# Mutations in a minibinder against a Pseudomonas XRE family regulator

A phenylalanine projects from a strand of the target, an XRE family transcriptional regulator from Pseudomonas, next to a helix bearing serine, aspartate, valine and tyrosine side chains. An acidic strand and a short loop complete the site addressed by this 86-residue minibinder. Nothing was tested at the bench: all structures and all effects on binding were computed.

Target sequence: MKRQDCVSCGMHNAMHWFEDRNFEVDFKALKKSVPRLSGWQCEACSEIELDPESAQRYSDASDELVYQSRREVANEMKRIRRKLHFTQRAAVELLSGGGHNAFSRYERAEIDPPKPLFVLMHLLDRHPELVEDIKSISEGKAPWHPPSPREGKHSLT

Starting binder: MVLDLERNGVTARARLLKDGSVYFKAEHGSQKLVVRVRIDPRSGELDLEPMAVSLGLLPFLAHLDDEQTETFYEQARYAVEWFAAQ

Backbone model:
Amino acid sequence: MKRQDCVSCGMHNAMHWFEDRNFEVDFKALKKSVPRLSGWQCEACSEIELDPESAQRYSDASDELVYQSRREVANEMKRIRRKLHFTQRAAVELLSGGGHNAFSRYERAEIDPPKPLFVLMHLLDRHPELVEDIKSISEGKAPWHPPSPREGKHSLT
Amino acid sequence: MVLDLERNGVTARARLLKDGSVYFKAEHGSQKLVVRVRIDPRSGELDLEPMAVSLGLLPFLAHLDDEQTETFYEQARYAVEWFAAQ
């Protein structure tokens, strides 16, 4: 049987050849099965070195999960914006800030939105009435219970 | 011979391979990437090739901020150059 040294831990002749093994790749909640891979597995540290074709197939599957995740996020950003009746420009001005093309880039899956923005969009999806509160906050008119701090005389810090 | 690196929460372990490229294992949190790394002598750019059952490059990088991504690439380049200087 063929053996080779482990590239990970260095143990001499510790790697054993395998064929036709299925592996799973994960990214966030996404999963994909990658069938019939071949390579070496170390008996000492369990690390796996895939043959070049298997390694490429595994890597491609892993990358595809990222692309799928980006497309799903982009679709959600677009759906929620349209549900709220915002143009991309209005969404930048009211919600995200940043460059005037920011929402266009999110919706083309070019970049992920910042996590706070993504969370905000989902809150607005569930509670669209909060848009009016966001407008008020943006205008500085009525934070819901602004503190009225007295500077100086009556407070200890 | 093993080179261990750590900065900005990105750790790496590297070994020289028989063909002159570098086995490079990077970790951040519970996420792991294992690639074969070399520097293209004509362009000077890093070439990272998949070699193991680990995250692919994109999913690994997707969890890093800009400084951690820069650290990852700096560590990979440093490892190749360090072994070349031995």

Each step mutated the template, the best design up to that point, and was compared with it. All mutations were in the binder.

## Step 1: R36->N/A52->Q

Binder R36, on strand 4, only grazed target E49, and the loop residue A52 lay lightly against target I48, E49, L50 and Y58. The pair was computed to be unfavorable. N36 held no lasting contact, while Q52 hydrogen-bonded to target S8 and packed against I48. Binder Y23 lost its packing on target S8, as did binder M51 on target E49. The larger glutamine may have disturbed its neighbors, but the two mutations were not separated.

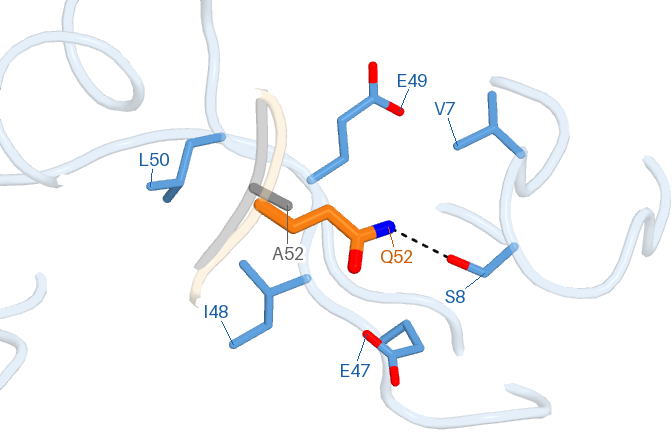
A52->Q near target V7, S8 and E47 to L50, with the old side chain gray, the new one orange and target residues blue. Here and below, any dashes link polar atoms that lie close in one sampled model; the text counts only contacts that most of the models share.

## Step 2: Y23->Q/S54->L

On strand 3, binder Y23 packed against target V7 and S8 and hydrogen-bonded to S8. The loop residue S54 just reached target Y58. This variant came out far behind in the prediction. It had no reliable bound arrangement, so new contacts could not be read.

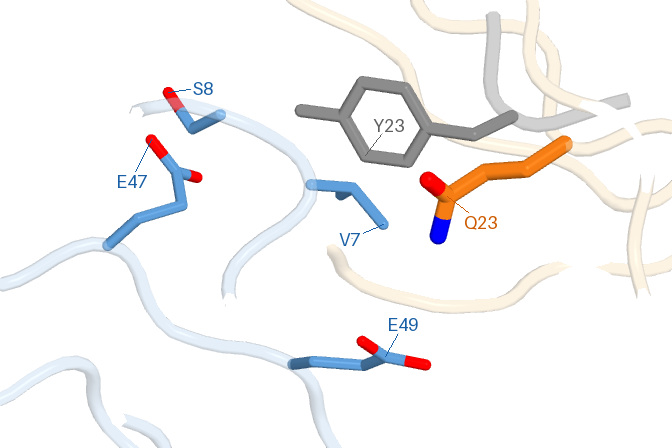
Y23->Q with target V7, S8, E47 and E49.

## Step 3: Y23->Q

The same tyrosine, resting on target V7 and S8, was replaced alone. The mutation was expected to hurt, though less than the pair in step 2, suggesting that S54->L had added to that penalty. Q23 scarcely reached either residue. Binder R15, K25 and R36 gained contacts with target V7, S8 and E49, respectively, but these apparently could not replace the broad aromatic ring.

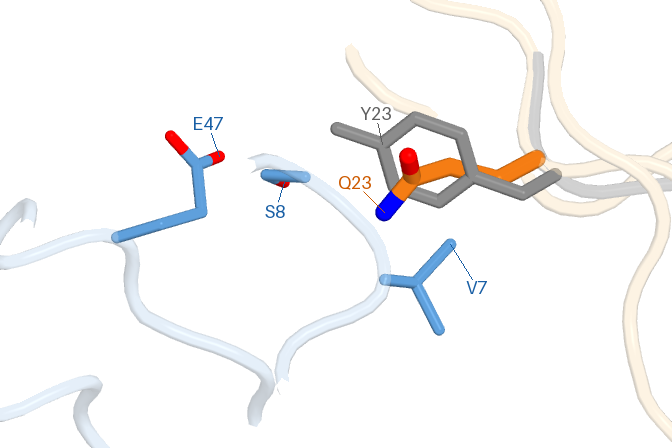
Y23->Q beside target V7, S8 and E47.

## Step 4: K25->Y

Binder K25, also on strand 3, formed a salt bridge with target E47. Tyrosine here came out behind in the prediction. It found no steady partner on the target, and the cost may have reflected the lost charge pair, the bulk of the ring, or both.

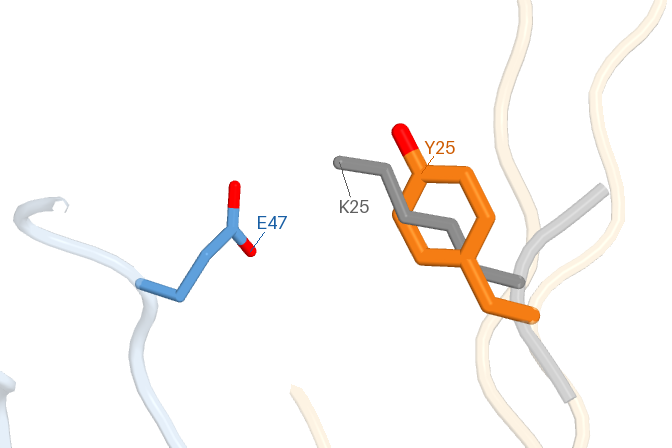
K25->Y and target E47.

## Step 5: K32->Y

From strand 4, binder K32 also paired with target E47. Predicted binding was about unchanged, and the template kept its lysine. Y32 only brushed the glutamate, so this salt bridge seemed dispensable, at least with binder K25 present.

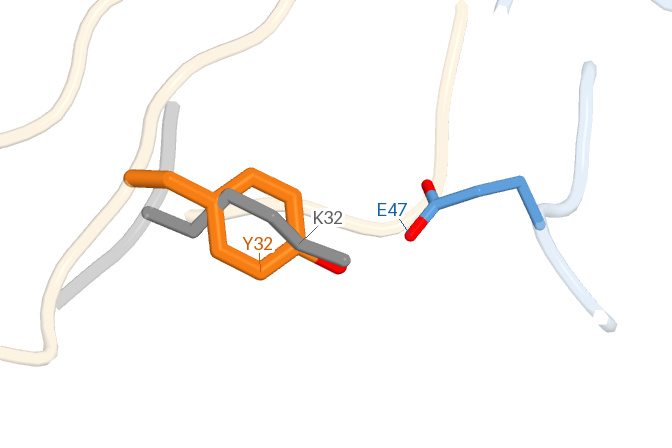
K32->Y and target E47.

## Step 6: A52->L

Binder A52 made only glancing contact with target I48 to L50 and Y58. Enlarging it to leucine was computed to be unfavorable. L52 packed on target E47, I48 and E49, and binder R36, M51 and V53 gained contacts too, although binder P50 lost its packing on target Q56. The contacts did not readily explain the result, but together with step 1 it suggested that a small residue fitted best here.

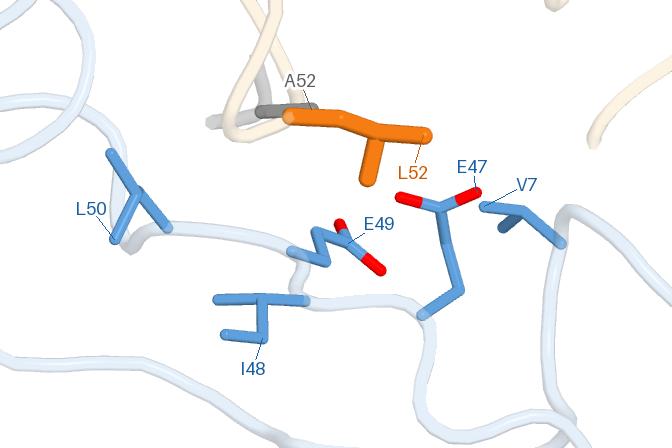
A52->L among target V7 and E47 to L50.

## Step 7: S54->G/L55->H

In the binder loop leading into helix 1, S54 skimmed target Y58, and L55 skimmed target D26 and S62. The double mutant came out ahead in the prediction and became the template.

The backbone of G54 hydrogen-bonded to target Y58, while H55 remained as peripheral as the leucine. Binder V53 gained a backbone-to-backbone hydrogen bond with target I48, and the backbone of binder L58 bonded to target D63. Glycine's flexibility may have let the loop settle closer, though neither mutation was tried alone.

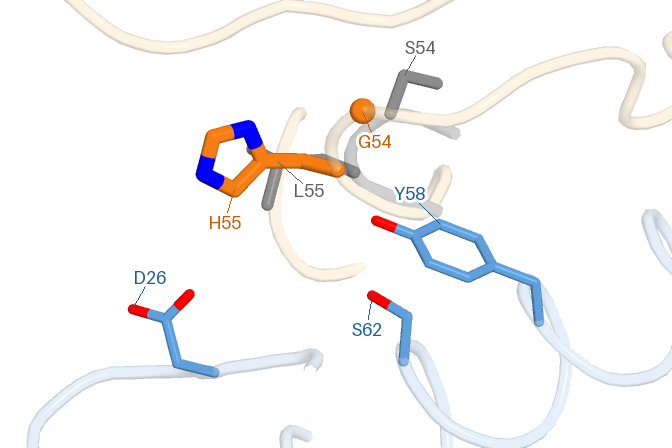
S54->G/L55->H with target D26, Y58 and S62.

## Step 8: M51->I

In the template, the binder loop residue M51 packed on target V7 and E49 and paired through its backbone with target L50. Isoleucine was expected to hurt. The backbone bond survived, but the side-chain packing disappeared, and binder P50 lost contact with target A55 and Q56. A shorter, beta-branched side chain probably could not match methionine's flexible reach.

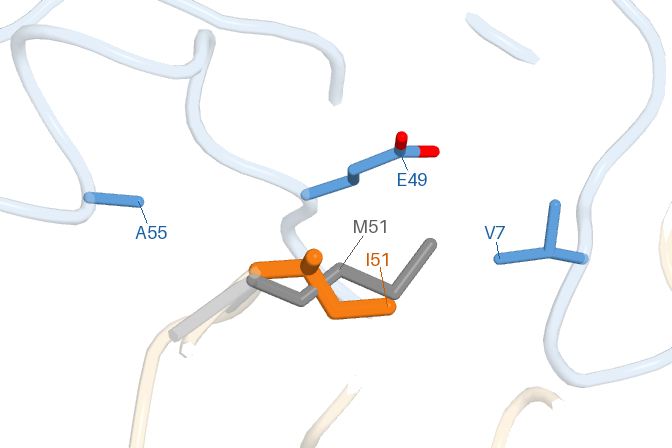
M51->I near target V7, E49 and A55.

## Step 9: E49->Q

Binder E49, on strand 5, had no persistent contact with the target. Removing its charge was computed to be neutral, and the mutation was not kept. Q49 was equally uninvolved in the interface.

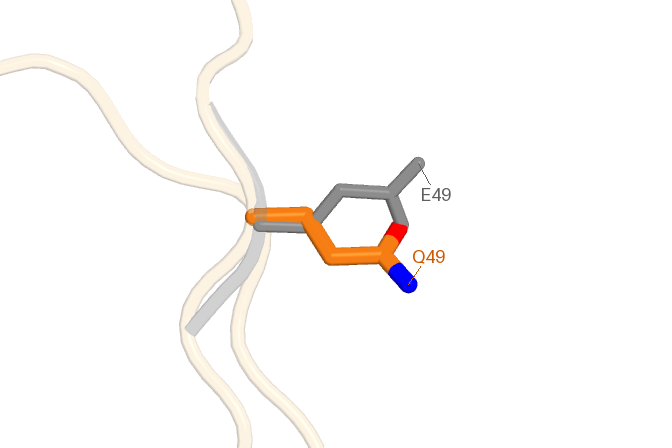
Binder E49->Q, with no target residue near enough to draw.

## Step 10: P50->D

Binder P50, on strand 5, lay against A55, Q56 and S59 of the target helix. The prediction placed aspartate behind the template. D50 touched and hydrogen-bonded to target S59 but no longer packed on A55 or Q56. Binder R15 also lost its bond to target C9, and binder L58 its bond to target D63. The compact, nonpolar ring likely suited this surface better than a carboxylate, which is costly to strip of water.

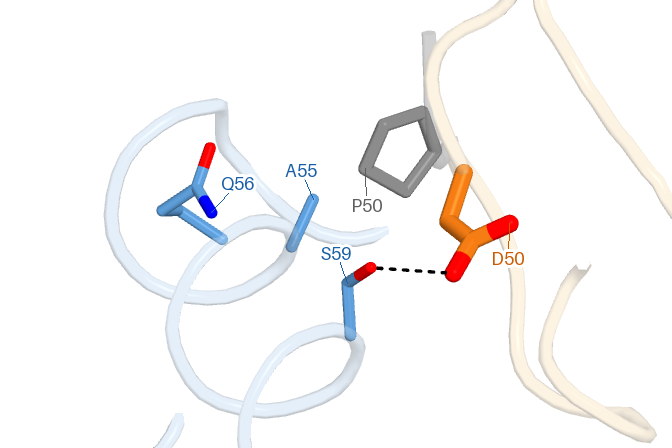
P50->D against target A55, Q56 and S59.

## Step 11: L57->F/L58->V

At the start of helix 1, binder L57 barely met target D63. L58 bonded to D63 through its backbone and packed on target D63, V66 and Y67. Together the mutations were computed to be unfavorable. V58 kept those contacts and F57 added a backbone bond to D63, but binder Y23 lost its hydrogen bond to target S8, and binder A62 its packing on target F27. The local contacts offered no clear cause, and neither mutation could be singled out.

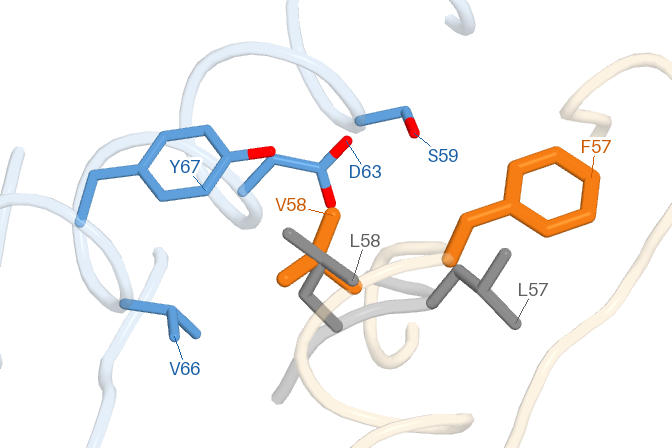
L57->F/L58->V with target S59, D63, V66 and Y67.

## Step 12: L58->P

Binder L58, bonded to target D63 and lying across V66 and Y67, was next changed alone. Proline was expected to hurt greatly. P58 still packed on target D63 and V66 but lost Y67 and the backbone bond. The bonds from binder Y23 to target S8 and from binder V53 to target I48 also vanished. Proline has no amide hydrogen to offer an aspartate, which was the likeliest explanation.

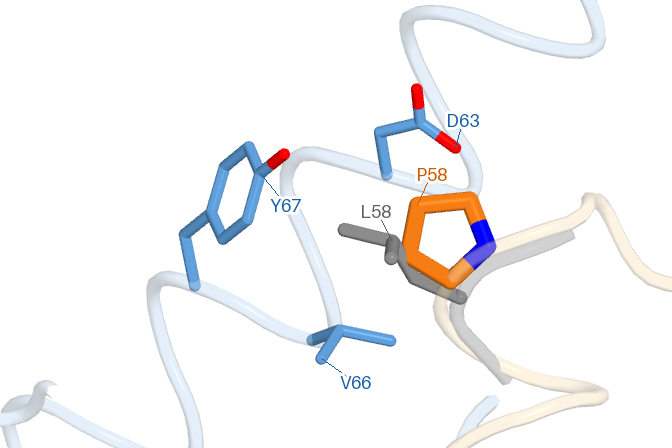
L58->P facing target D63, V66 and Y67.

## Step 13: Y23->L/G56->H

Binder Y23 covered target V7 and S8, while the backbone of the loop residue G56 hydrogen-bonded to target S62. The combination was computed to be strongly unfavorable, and no trustworthy complex emerged. Losing the aromatic ring could have contributed, as could crowding the loop with histidine, but their shares were unknown.

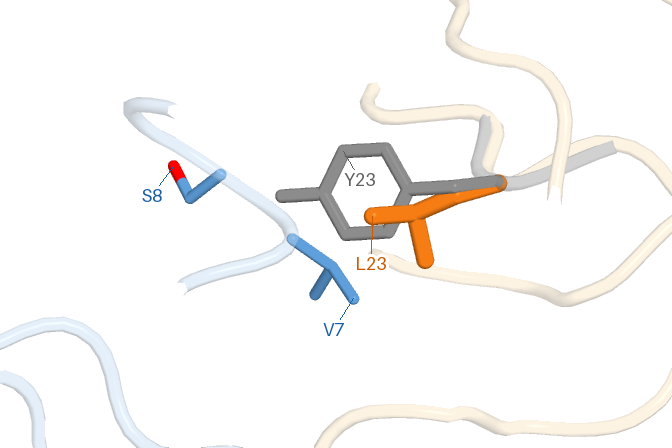
Y23->L beside target V7 and S8, with the variant overlaid on the template's pose.

## Step 14: R15->K

From strand 2, binder R15 hydrogen-bonded to the backbone of target V7, S8 and C9. Lysine came out level in the prediction and was not adopted. K15 kept the bonds to V7 and S8 and packed on V7, although the C9 bond was lost, along with that between binder Y23 and target S8. Either long, basic side chain seemed able to serve the loop's carbonyls.

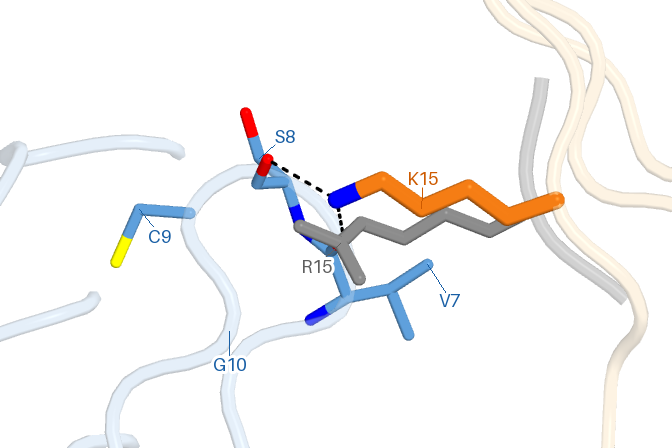
R15->K at the target loop of V7, S8, C9 and G10.

## Step 15: P59->N

Binder P59, early in helix 1, packed on target F27, S62 and V66. Asparagine was expected to help, and the mutation was carried forward.

N59 still packed on target F27 and V66, and its side chain hydrogen-bonded to the backbone of target D26 and S62 and to the S62 hydroxyl. Its own backbone bonded to target D63, and binder A62 gained packing on target V66. Mirroring step 12, removing proline freed an amide hydrogen for the aspartate. This and the new side-chain bonds plausibly accounted for the gain.

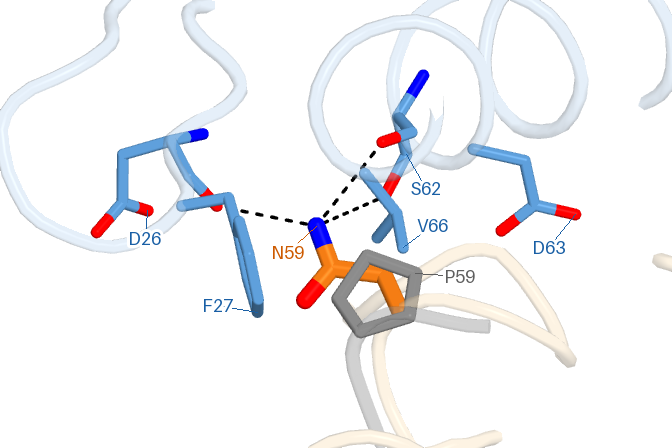
P59->N among target D26, F27, S62, D63 and V66.

## Step 16: Q75->M

Binder Q75, in helix 2, made no steady contact with the target. Methionine was expected neither to help nor to hurt, and the template stood. M75 likewise stayed clear of the interface.

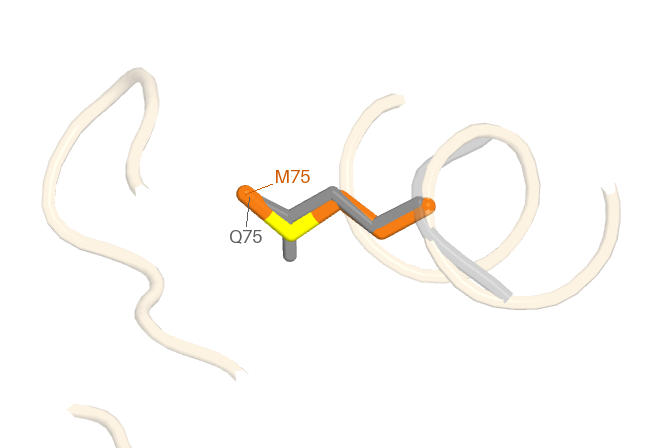
Binder Q75->M, with no target residue within drawing range.

## Step 17: K25->I

In this template, binder K25 only grazed target S8 and E47. Isoleucine made little computed difference and was not retained. I25 brushed S8, while the bonds from binder R15 to target C9 and from binder V53 to target I48 were lost. Unlike in step 4, there was no salt bridge to give up, which may explain the tolerance.

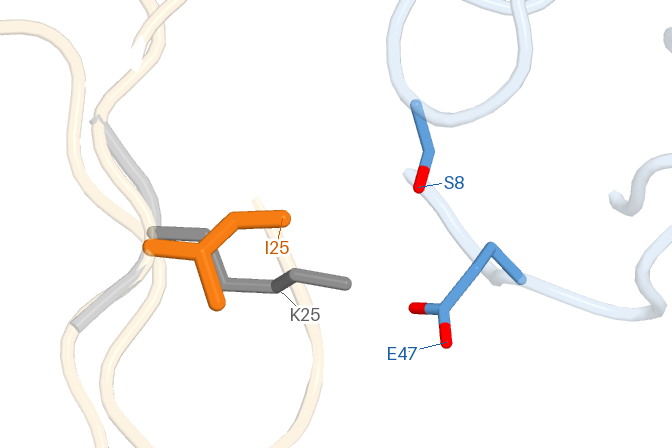
K25->I near target S8 and E47.

## Step 18: L58->M

Binder L58 still bonded to target D63 and packed on D63, V66 and Y67. The prediction put methionine about even with leucine, which stayed. M58 kept both the bond and the packing with D63 but withdrew from V66 and Y67. Set against step 12, this suggested that the backbone amide mattered more than the side chain's coverage.

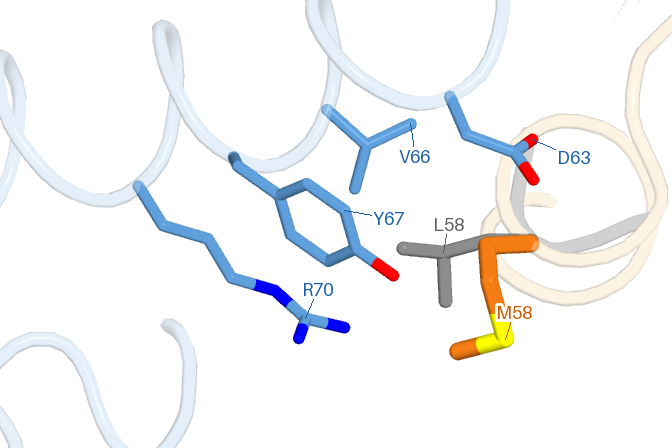
L58->M with target D63, V66, Y67 and R70.

## The final design

The best design carried S54->G/L55->H/P59->N. It came out far ahead of the starting binder in the prediction, with a confidently modelled interface.

Final binder: MVLDLERNGVTARARLLKDGSVYFKAEHGSQKLVVRVRIDPRSGELDLEPMAVGHGLLNFLAHLDDEQTETFYEQARYAVEWFAAQ

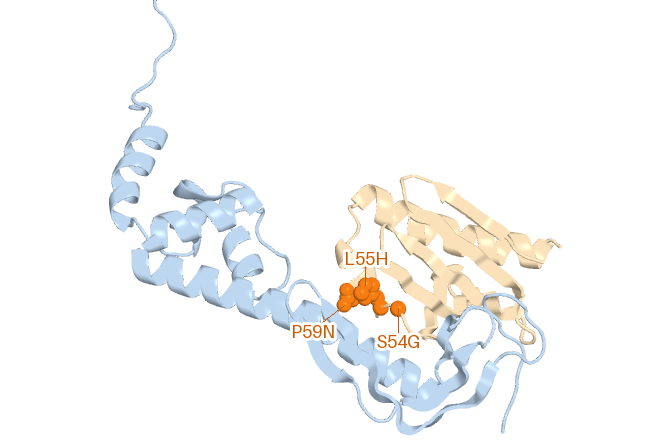
The final complex, with the target pale blue, the binder pale orange and side chains that differ from the start as orange spheres.

## What the predictions favored at this site

The predictions favored a binder that offered its backbone to the target. Binder M51 and V53 paired with target L50 and I48, G54 and G56 bonded to target Y58 and S62, and positions 57 to 59 converged on target D63. Asparagine at binder 59 added polar bonds while still packing on target F27 and V66, alongside binder A62 and, on F27, H63.

Near the target's V7 to C9 loop, the preferred binder residues were tyrosine at 23, arginine or lysine at 15, and flexible methionine at 51. Proline at binder 50 suited the target helix, and a small residue suited 52. Binder L17 and V53 supplied nonpolar packing but were never varied. Binder 58 accepted leucine or methionine, while 32, 49 and 75 tolerated the substitutions tried, as did 25 for isoleucine.

The predictions argued against proline at binder 58 or 59, aspartate at 50, isoleucine at 51, tyrosine at 25, enlarging 52 and removing the ring at 23. Larger residues at binder 54 and 56 were also suspect, though tried only in pairs.